Scientist: The target is bacterial elongation factor P.

Target sequence: MANVNATDLRAGIAFLYEGKPFKVTKYNLIKMGRGGATVRVNCINLENGANIEHAFSSNLSFEKIDLQKRSLQYLYKDSKVATFMDPRSYDQIEVPLSILGTDIFYVKEGEEVNILFWNDRAMSVDLPPKVTLKVTDCDPGVKGNSASNFLKSAKLENGLDVKVPLFIEVGEKIRVDTRSGEYVERAKNE

Starting nanobody: EVQLVESGGGLVQPGGSLRLSCAASGFTFSPYSMSWVRQAPGKGLEWIGRIRLGGTTYYNPSLKSLVTISRDNSKNTLYLQMNSLRAEDTATYYCATSLTREVGIIKRFYWGQGTTVTVSS

In silico complex, binder last:
């Protein structure tokens, strides 16, 4: 539809590059050189969920993509697809797990989540940047200053693994970055 | 034309059981997943569960202990068995299906007229 210059890319803008849809997650910097400026941006490839850093000439222009959000209720998944339903119309969609990757684990069955569409096809779930999850398994906690500098493996209630500080114990709630999958902080009490 | 007709609703006491039926016609029944949905008075739609061609079932976690979905492909009939019924299970119960199997797009569903279940002492 509309075009966007490389120098105007900002978080949240979706664009086509080499026939593939990307969404900007972070605008890093313009580096001035003899051949002109270079724009560096972090993007998600909307077809497969991959995080990629692109370096573009400041002279490039891209076709802007209009992603549409629709709030749908997550019902269940099997080995191939996750199923969502519009709670008003009962219309349903099966979204391939190959597209969703680990994102589906951050959505609880029965909860509504925004699904991003390009044209009439689902491209991704639109997750909050952070979610609170309970630790279901890890080694016993260790106290002391060094406990915050070292990491151990922990299993979360959604089945994913995460590296956490040594002081984290089973049963604790923690905040996890949904894009990186990394531990952010302890959650405050409910 | 595609038709789904629910039956078996009525008045039942708390703790009771009820089996609902959904008779399907106007399409080949056996290849399609079938779903149950309900709507309590004054509330939105609540998905109950789905059964696939091969008999695999998926349930709303909040209802899983109360309901069992089955199907008889030779009779083009979907069933919902409900046990240990409570007043909050009072609702109109609908069966539904989509004739589209394509992944990645939103599917339009066909609905029955519904059958009303009232749970009251």
């Amino acid at each position: 539809m509309a075009n966007v210059n490389a120098t105007d890319l900002r978080a949240g803008i979706a664009f086509l590059y080499e026939g593939k849809p990307f969404k900007v997650t972070k605008y890093n910097l313009i580096k001035m050189g003899r051949g002109g400026a270079t724009v560096r941006v972090n993007c998600i490839n909307l077809e497969n969920g991959a995080n990629i850093e692109h370096a573009f000439s400041s002279n490039l222009s891209f076709e802007k993509i209009d992603l549409q959000k629709r709030s749908l209720q997550y019902l269940y998944k099997d080995s191939k697809v996750a199923t969502f339903m519009d709670p008003r119309s009962y219309d349903q969609i099966e979204v391939p797990l190959s597209i969703l990757g680990t994102d589906i684990f951050y959505v609880k069955e029965g909860e509504e989540v925004n699904i991003l569409f390009w044209n009439d096809r689902a491209m991704s779930v639109d997750l909050p940047p952070k979610v609170t999850l309970k630790v279901t398994d890890c080694d016993p906690g260790v106290k002391g200053n060094s406990a915050s500098n070292f990491l151990k493996s922990a299993k979360l209630e959604n089945g994913l693994d995460v590296k956490v500080p040594l002081f984290i114990e089973v049963g604790e709630k923690i905040r996890v970055d949904t894009r990186s999958g990394e531990y952010v902080e302890r959650a405050k009490n409910e | 034309e595609v038709q789904l007709v629910e039956s078996g609703g009525g008045l039942v006491q708390p703790g009771g059981s009820l089996r609902l039926s959904c008779a399907a016609s106007g399409f080949t029944f056996s290849p399609y997943s079938m779903s149950w949905v309900r709507q309590a008075p004054g509330k939105g739609l609540e998905w109950i569960g789905r059964i696939r061609l091969g008999g695999t079932t998926y349930y709303n976690p909040s209802l899983k202990s109360l309901v069992t979905i089955s199907r008889d492909n030779s009779k083009n009939t979907l069933y919902l068995q409900m046990n240990s019924l409570r007043a909050e299970d009072t609702a109109t119960y609908y069966c539904a299906t989509s004739l589209t199997r394509e992944v990645g797009i939103i599917k339009r569903f066909y609905w029955g007229q519904g059958t009303t279940v009232t749970v009251s002492s």

Colleague: Every structure and binding effect here is predicted, not measured.

Scientist: Numbering each chain sequentially, what do the binder replacements S35D in CDR1 and F109L in CDR3 do? S35 grazes target Q92, and F109 rests against it.

Colleague: Predicted binding is stronger, so this becomes the incumbent, the design to build on. D35 hydrogen-bonds to target Q92, while L109 keeps the packing. A carboxylate plausibly suits that amide, though either replacement could be responsible.

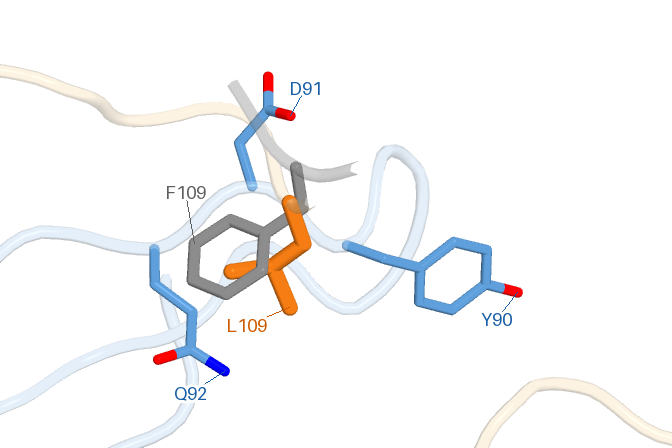
F109L beside target Y90, D91 and Q92, with the old side chain gray, the new orange and target residues blue. Here and below, any dashes link polar atoms that lie close in one sampled model; only those that persist from model to model count as bonds in the text.

Scientist: What about F29E, which has no lasting target contact to lose, with D35S at that hydrogen bond?

Colleague: The modelled interface deteriorates. E29 also lacks a partner, and S35 only brushes target Q92, so the lost bond is a likely cause.

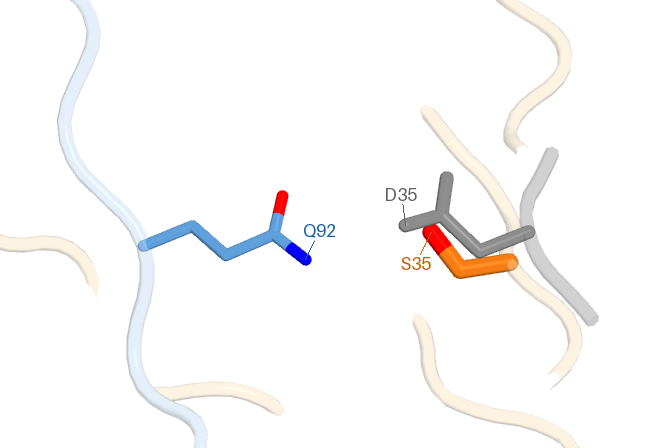
D35S beside target Q92.

Scientist: The next round pairs D35Y with Y58E in CDR2, where Y58 lies against target Y76.

Colleague: Predicted binding weakens. E58 still meets target Y76, and Y35 touches target Q92 without bonding. Losing either the bond or the aromatic pairing could matter.

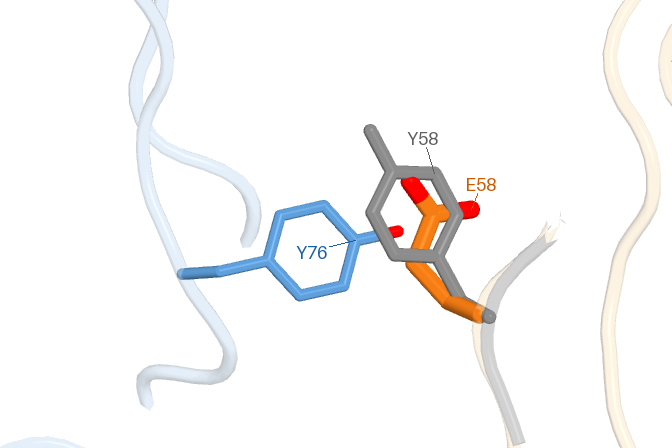
Y58E near target Y76, with the old binder overlaid on the new pose.

Scientist: And Y58L with I106L and R108G in CDR3? I106 sits against target D91, I93 and F117, while R108 skims D91.

Colleague: Together they weaken predicted binding. Both leucines touch more of the target, but binder R50 loses its hydrogen bond to target Y76, and binder R52 its salt bridge to target E94. Extra packing may not repay those losses.

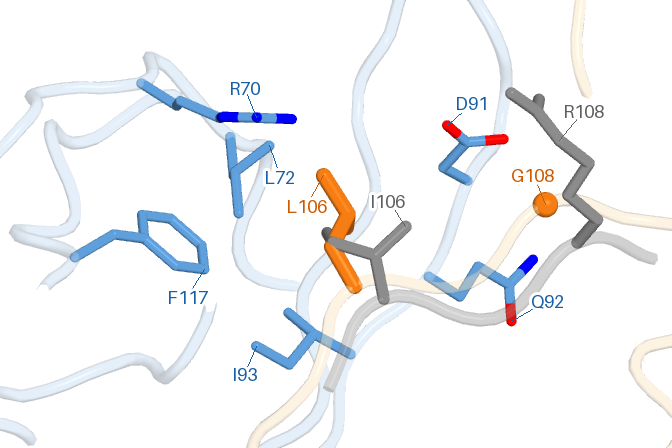
I106L and R108G near target R70, D91, I93 and F117.

Scientist: R101 in CDR3 hardly reaches target E94. What does R101K do?

Colleague: Predicted binding is about the same, so the incumbent stays. Lysine keeps both the charge and the marginal contact.

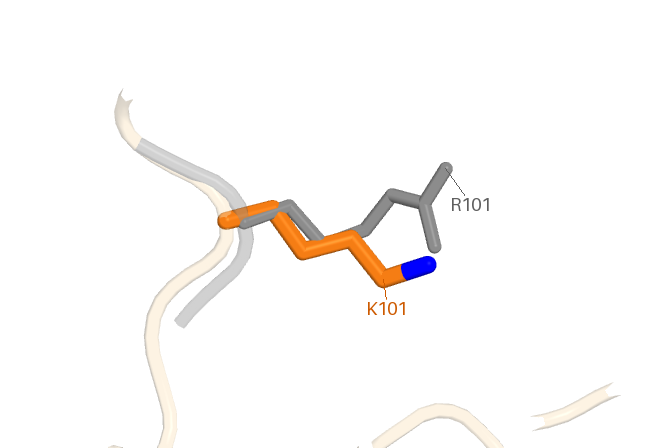
R101K, with no target residue close enough to draw.

Scientist: Now R50A and G104P. R50 in CDR2 hydrogen-bonds to target Y76 and Q92, and G104 in CDR3 pairs its backbone with target E94 and A122.

Colleague: The modelled interface holds level, and neither is kept. A50 merely touches target Y76. Proline, lacking a backbone NH, loses the bond to target E94 but nestles against V95, P96 and R121, perhaps offsetting the losses.

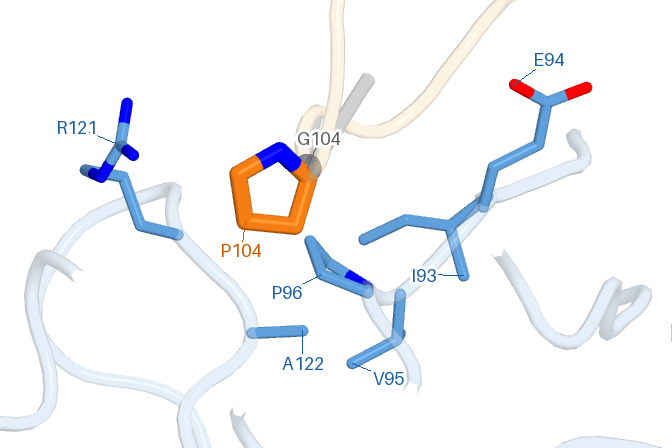
G104P among target E94, V95, P96, R121 and A122.

Scientist: How does D35S fare with I105S? I105 in CDR3 lightly touches target Q92, I93, D120 and R121.

Colleague: Predicted binding is far weaker. No reliable bound arrangement emerges, so contacts cannot explain it. D35S did less harm in its earlier pairing, hinting that I105 matters more than it appears to.

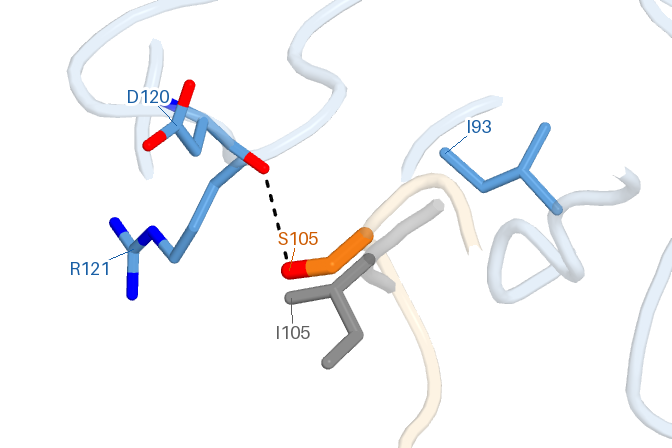
I105S near target I93, D120 and R121.

Scientist: Then R101Y, V103Y and G104E, all in CDR3? V103 fits against target V81, E94 and P96, and its backbone bonds to R121.

Colleague: Here the modelled interface deteriorates. Y103 lies against target K80 and V81 instead, Y101 has no stable contact, and E104 loses both backbone bonds. Bulk, or an acid facing target E94, may displace the loop.

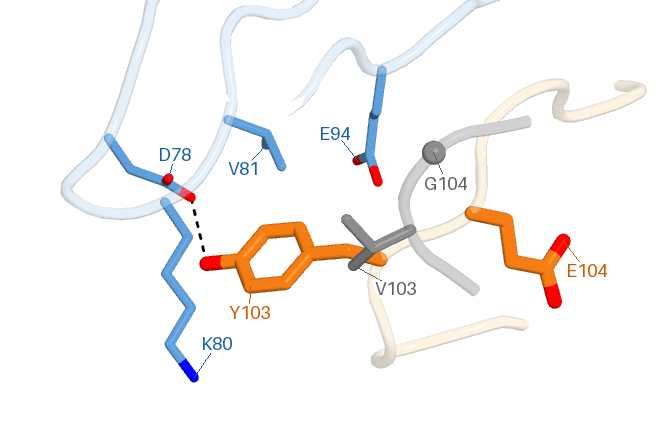
V103Y and G104E near target K80, V81 and E94, with the old binder overlaid on the new pose.

Scientist: What of I106V and R108K, back by target D91, I93 and F117?

Colleague: Predicted binding hardly moves, and the incumbent stands. Both keep their contacts, suggesting that a smaller branched hydrophobe suffices at 106.

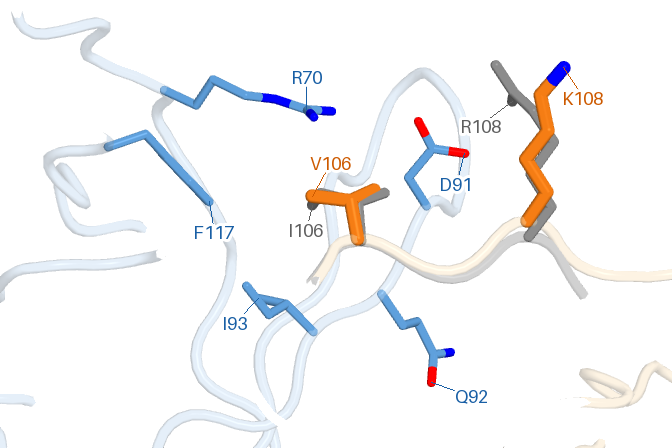
I106V and R108K near target D91, I93 and F117.

Scientist: Suppose Y58M, V103M and G104W come together, changing the contacts with target Y76, P96 and E94.

Colleague: The modelled interface deteriorates sharply, leaving no trustworthy placement of the binder. Tryptophan might crowd the space glycine occupied, but there are no contacts to confirm that.

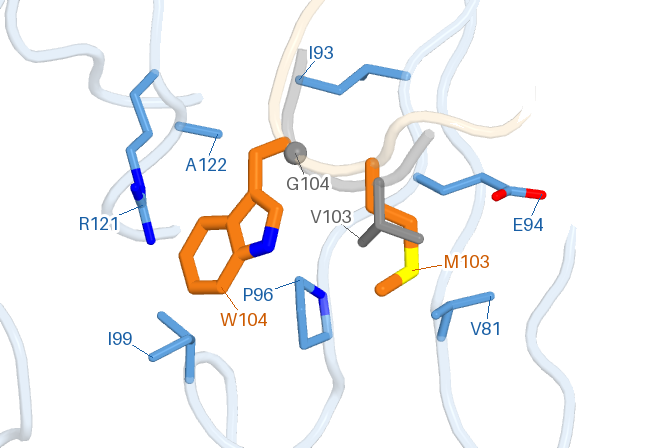
G104W and V103M near target V81, E94, P96 and A122.

Scientist: And V103P alone, where valine meets target V81, E94, P96 and R121?

Colleague: That gives weaker predicted binding. P103 scarcely reaches target E94, and the packing and backbone bond disappear. Its ring probably imposes an unsuitable backbone shape.

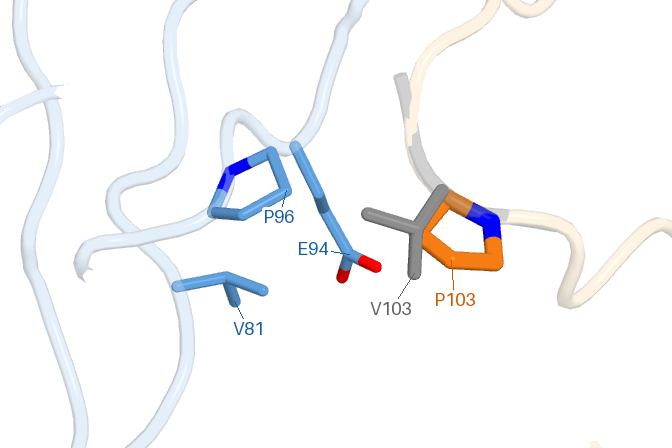
V103P beside target V81, E94 and P96.

Scientist: Next are Y58N, facing target Y76, and K107H in CDR3. K107 pairs backbones with target Q92 and forms a salt bridge with E94.

Colleague: Binding is predicted to be weaker. N58 still touches target Y76 and H107 keeps the backbone bond, but target E94 loses its bridges to binder positions 107 and 52. That, or losing the ring at 58, may explain it.

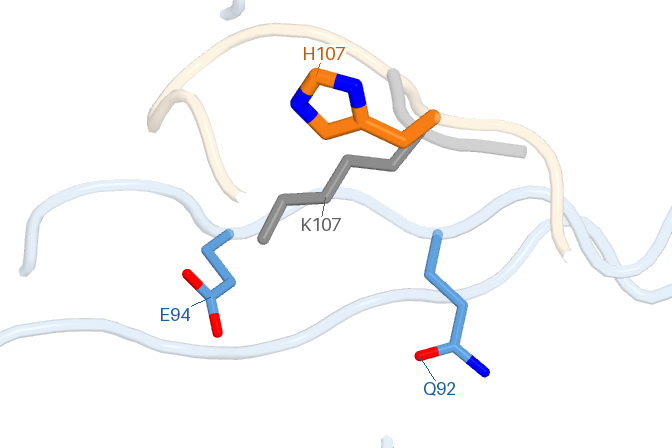
K107H beside target Q92 and E94.

Scientist: What happens with D35K, R50N and Y58R, at positions that hold target Q92 and Y76?

Colleague: The modelled interface deteriorates. N50 keeps both hydrogen bonds, and R58 adds a bond to the target K77 backbone and a salt bridge to E109. K35 no longer bonds to target Q92, which may outweigh those gains.

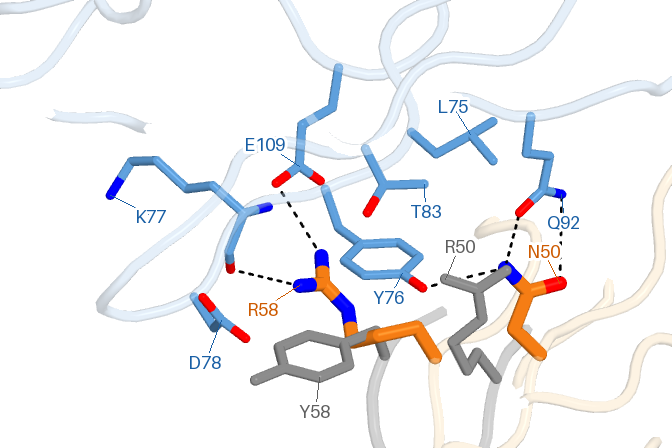
R50N and Y58R near target Y76, K77, Q92 and E109.

Scientist: How about G104N alone, where glycine bonds to the backbones of target E94 and A122?

Colleague: The modelled interface improves, making this the incumbent. N104 keeps the backbone bond to target E94, rests against P96 and A122, and bonds to the A122 backbone through its side chain. A compact, neutral amide seems to add packing while preserving the pairing.

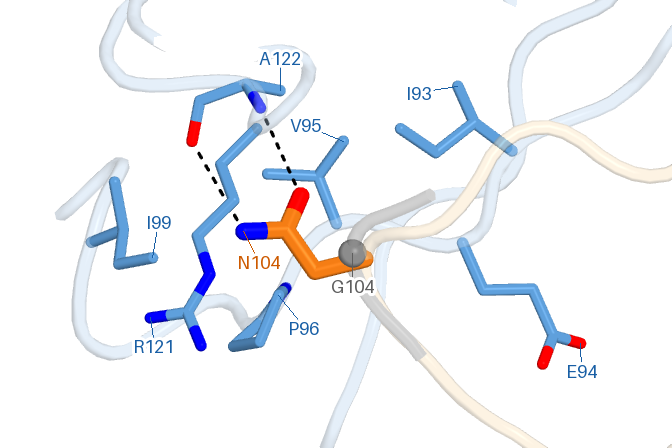
G104N among target E94, P96 and A122.

Scientist: Then N104G at that same spot, with K107R at the bridge to target E94?

Colleague: Predicted binding is weaker, so N104 stays. R107 retains the bridge and backbone bond, which points to the missing asparagine as the likelier cause.

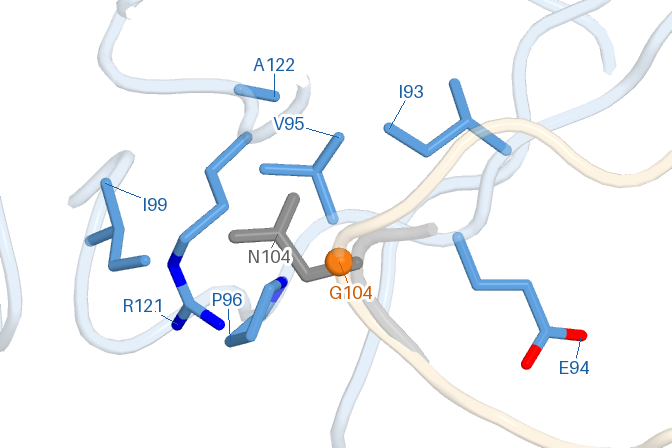
N104G among target E94, P96 and A122.

Scientist: And R50T with K107S? In the incumbent, both old residues bridge to target E94, and R50 bonds to target Y76 and Q92.

Colleague: There is little change in predicted binding, and neither is adopted. T50 touches target Y76 and S107 keeps its backbone bond, but both bridges vanish. They appear dispensable, though the contacts don't show why.

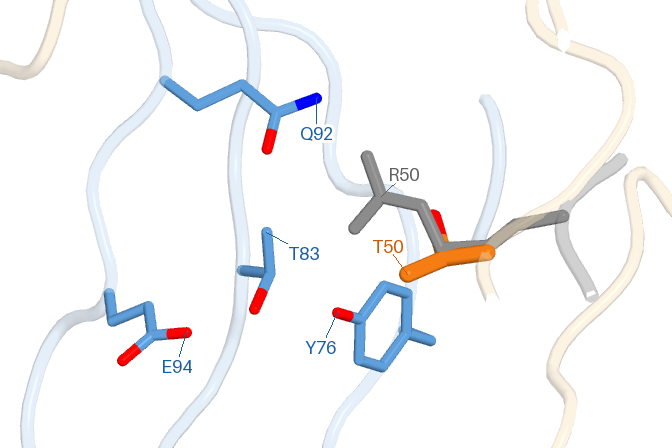
R50T near target Y76, Q92 and E94.

Scientist: This round has R52K in CDR2, with T100S and R101K in CDR3. R52 bonds to target Y76 and bridges to E94; binder T100 has no regular partner, and R101 grazes target E94.

Colleague: Predicted binding strengthens, and all three enter the incumbent. K52 bridges to target D78 instead, and binder N104 gains contact with target I99. Neither S100 nor K101 holds the target, so the new bridge is a plausible cause, but a loop adjustment could contribute.

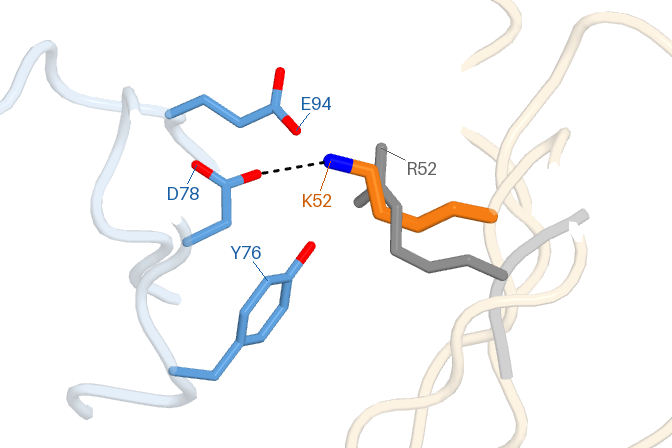
R52K near target Y76, D78 and E94.

Scientist: What does K107Y do to lysine's links with target Q92 and E94?

Colleague: The modelled interface is about as good, so lysine remains. Y107 loses the bridge but keeps the backbone bond, adding a hydrogen bond to target Q92 and packing against Q92 and I93. Binder K101 now bridges to target E94, possibly compensating.

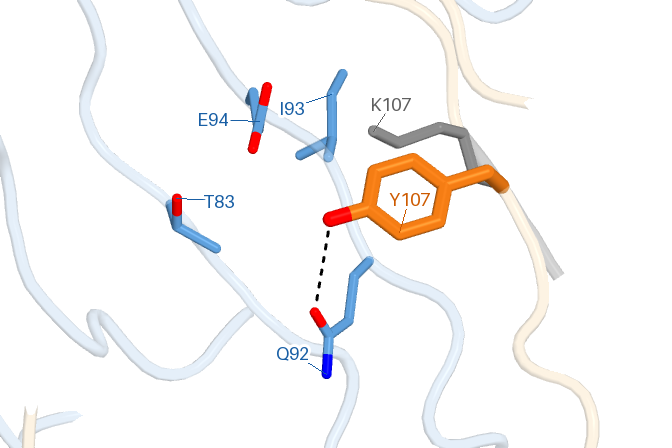
K107Y beside target Q92, I93 and E94.

Scientist: Which design is best overall?

Colleague: The one carrying S35D, R52K, T100S, R101K, G104N and F109L. Its predicted binding is far stronger than the starting design's, with moderate confidence in the interface.

Final sequence: EVQLVESGGGLVQPGGSLRLSCAASGFTFSPYSMDWVRQAPGKGLEWIGRIKLGGTTYYNPSLKSLVTISRDNSKNTLYLQMNSLRAEDTATYYCATSLSKEVNIIKRLYWGQGTTVTVSS

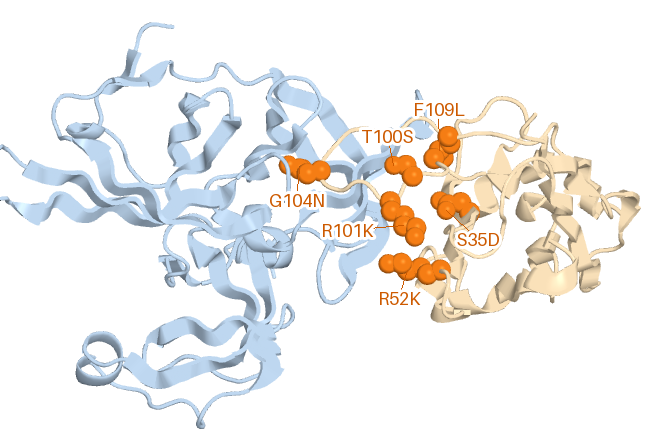
The final complex, with the target pale blue, the binder pale orange and changed side chains as orange spheres.

Scientist: So what does this target want from a binder?

Colleague: The predictions favor a CDR3 whose backbone pairs with target Q92 and E94, through binder positions 107 and 104. They favor valine at 103 against target P96, asparagine at 104 reaching target A122, and isoleucine or valine at 106 against target I93 and F117. Position 107 need not be charged.

Elsewhere they favor binder D35 bonding to target Q92 and, less certainly, binder K52 facing target D78. Binder aromatics W47 and Y58 cover target Y76, and binder W111 meets target Y90, though neither tryptophan is varied.

The predictions argue against proline at 103. From combined replacements only, they also caution against giving up D35, Y58 or I105, enlarging 103, or placing glutamate or tryptophan at 104.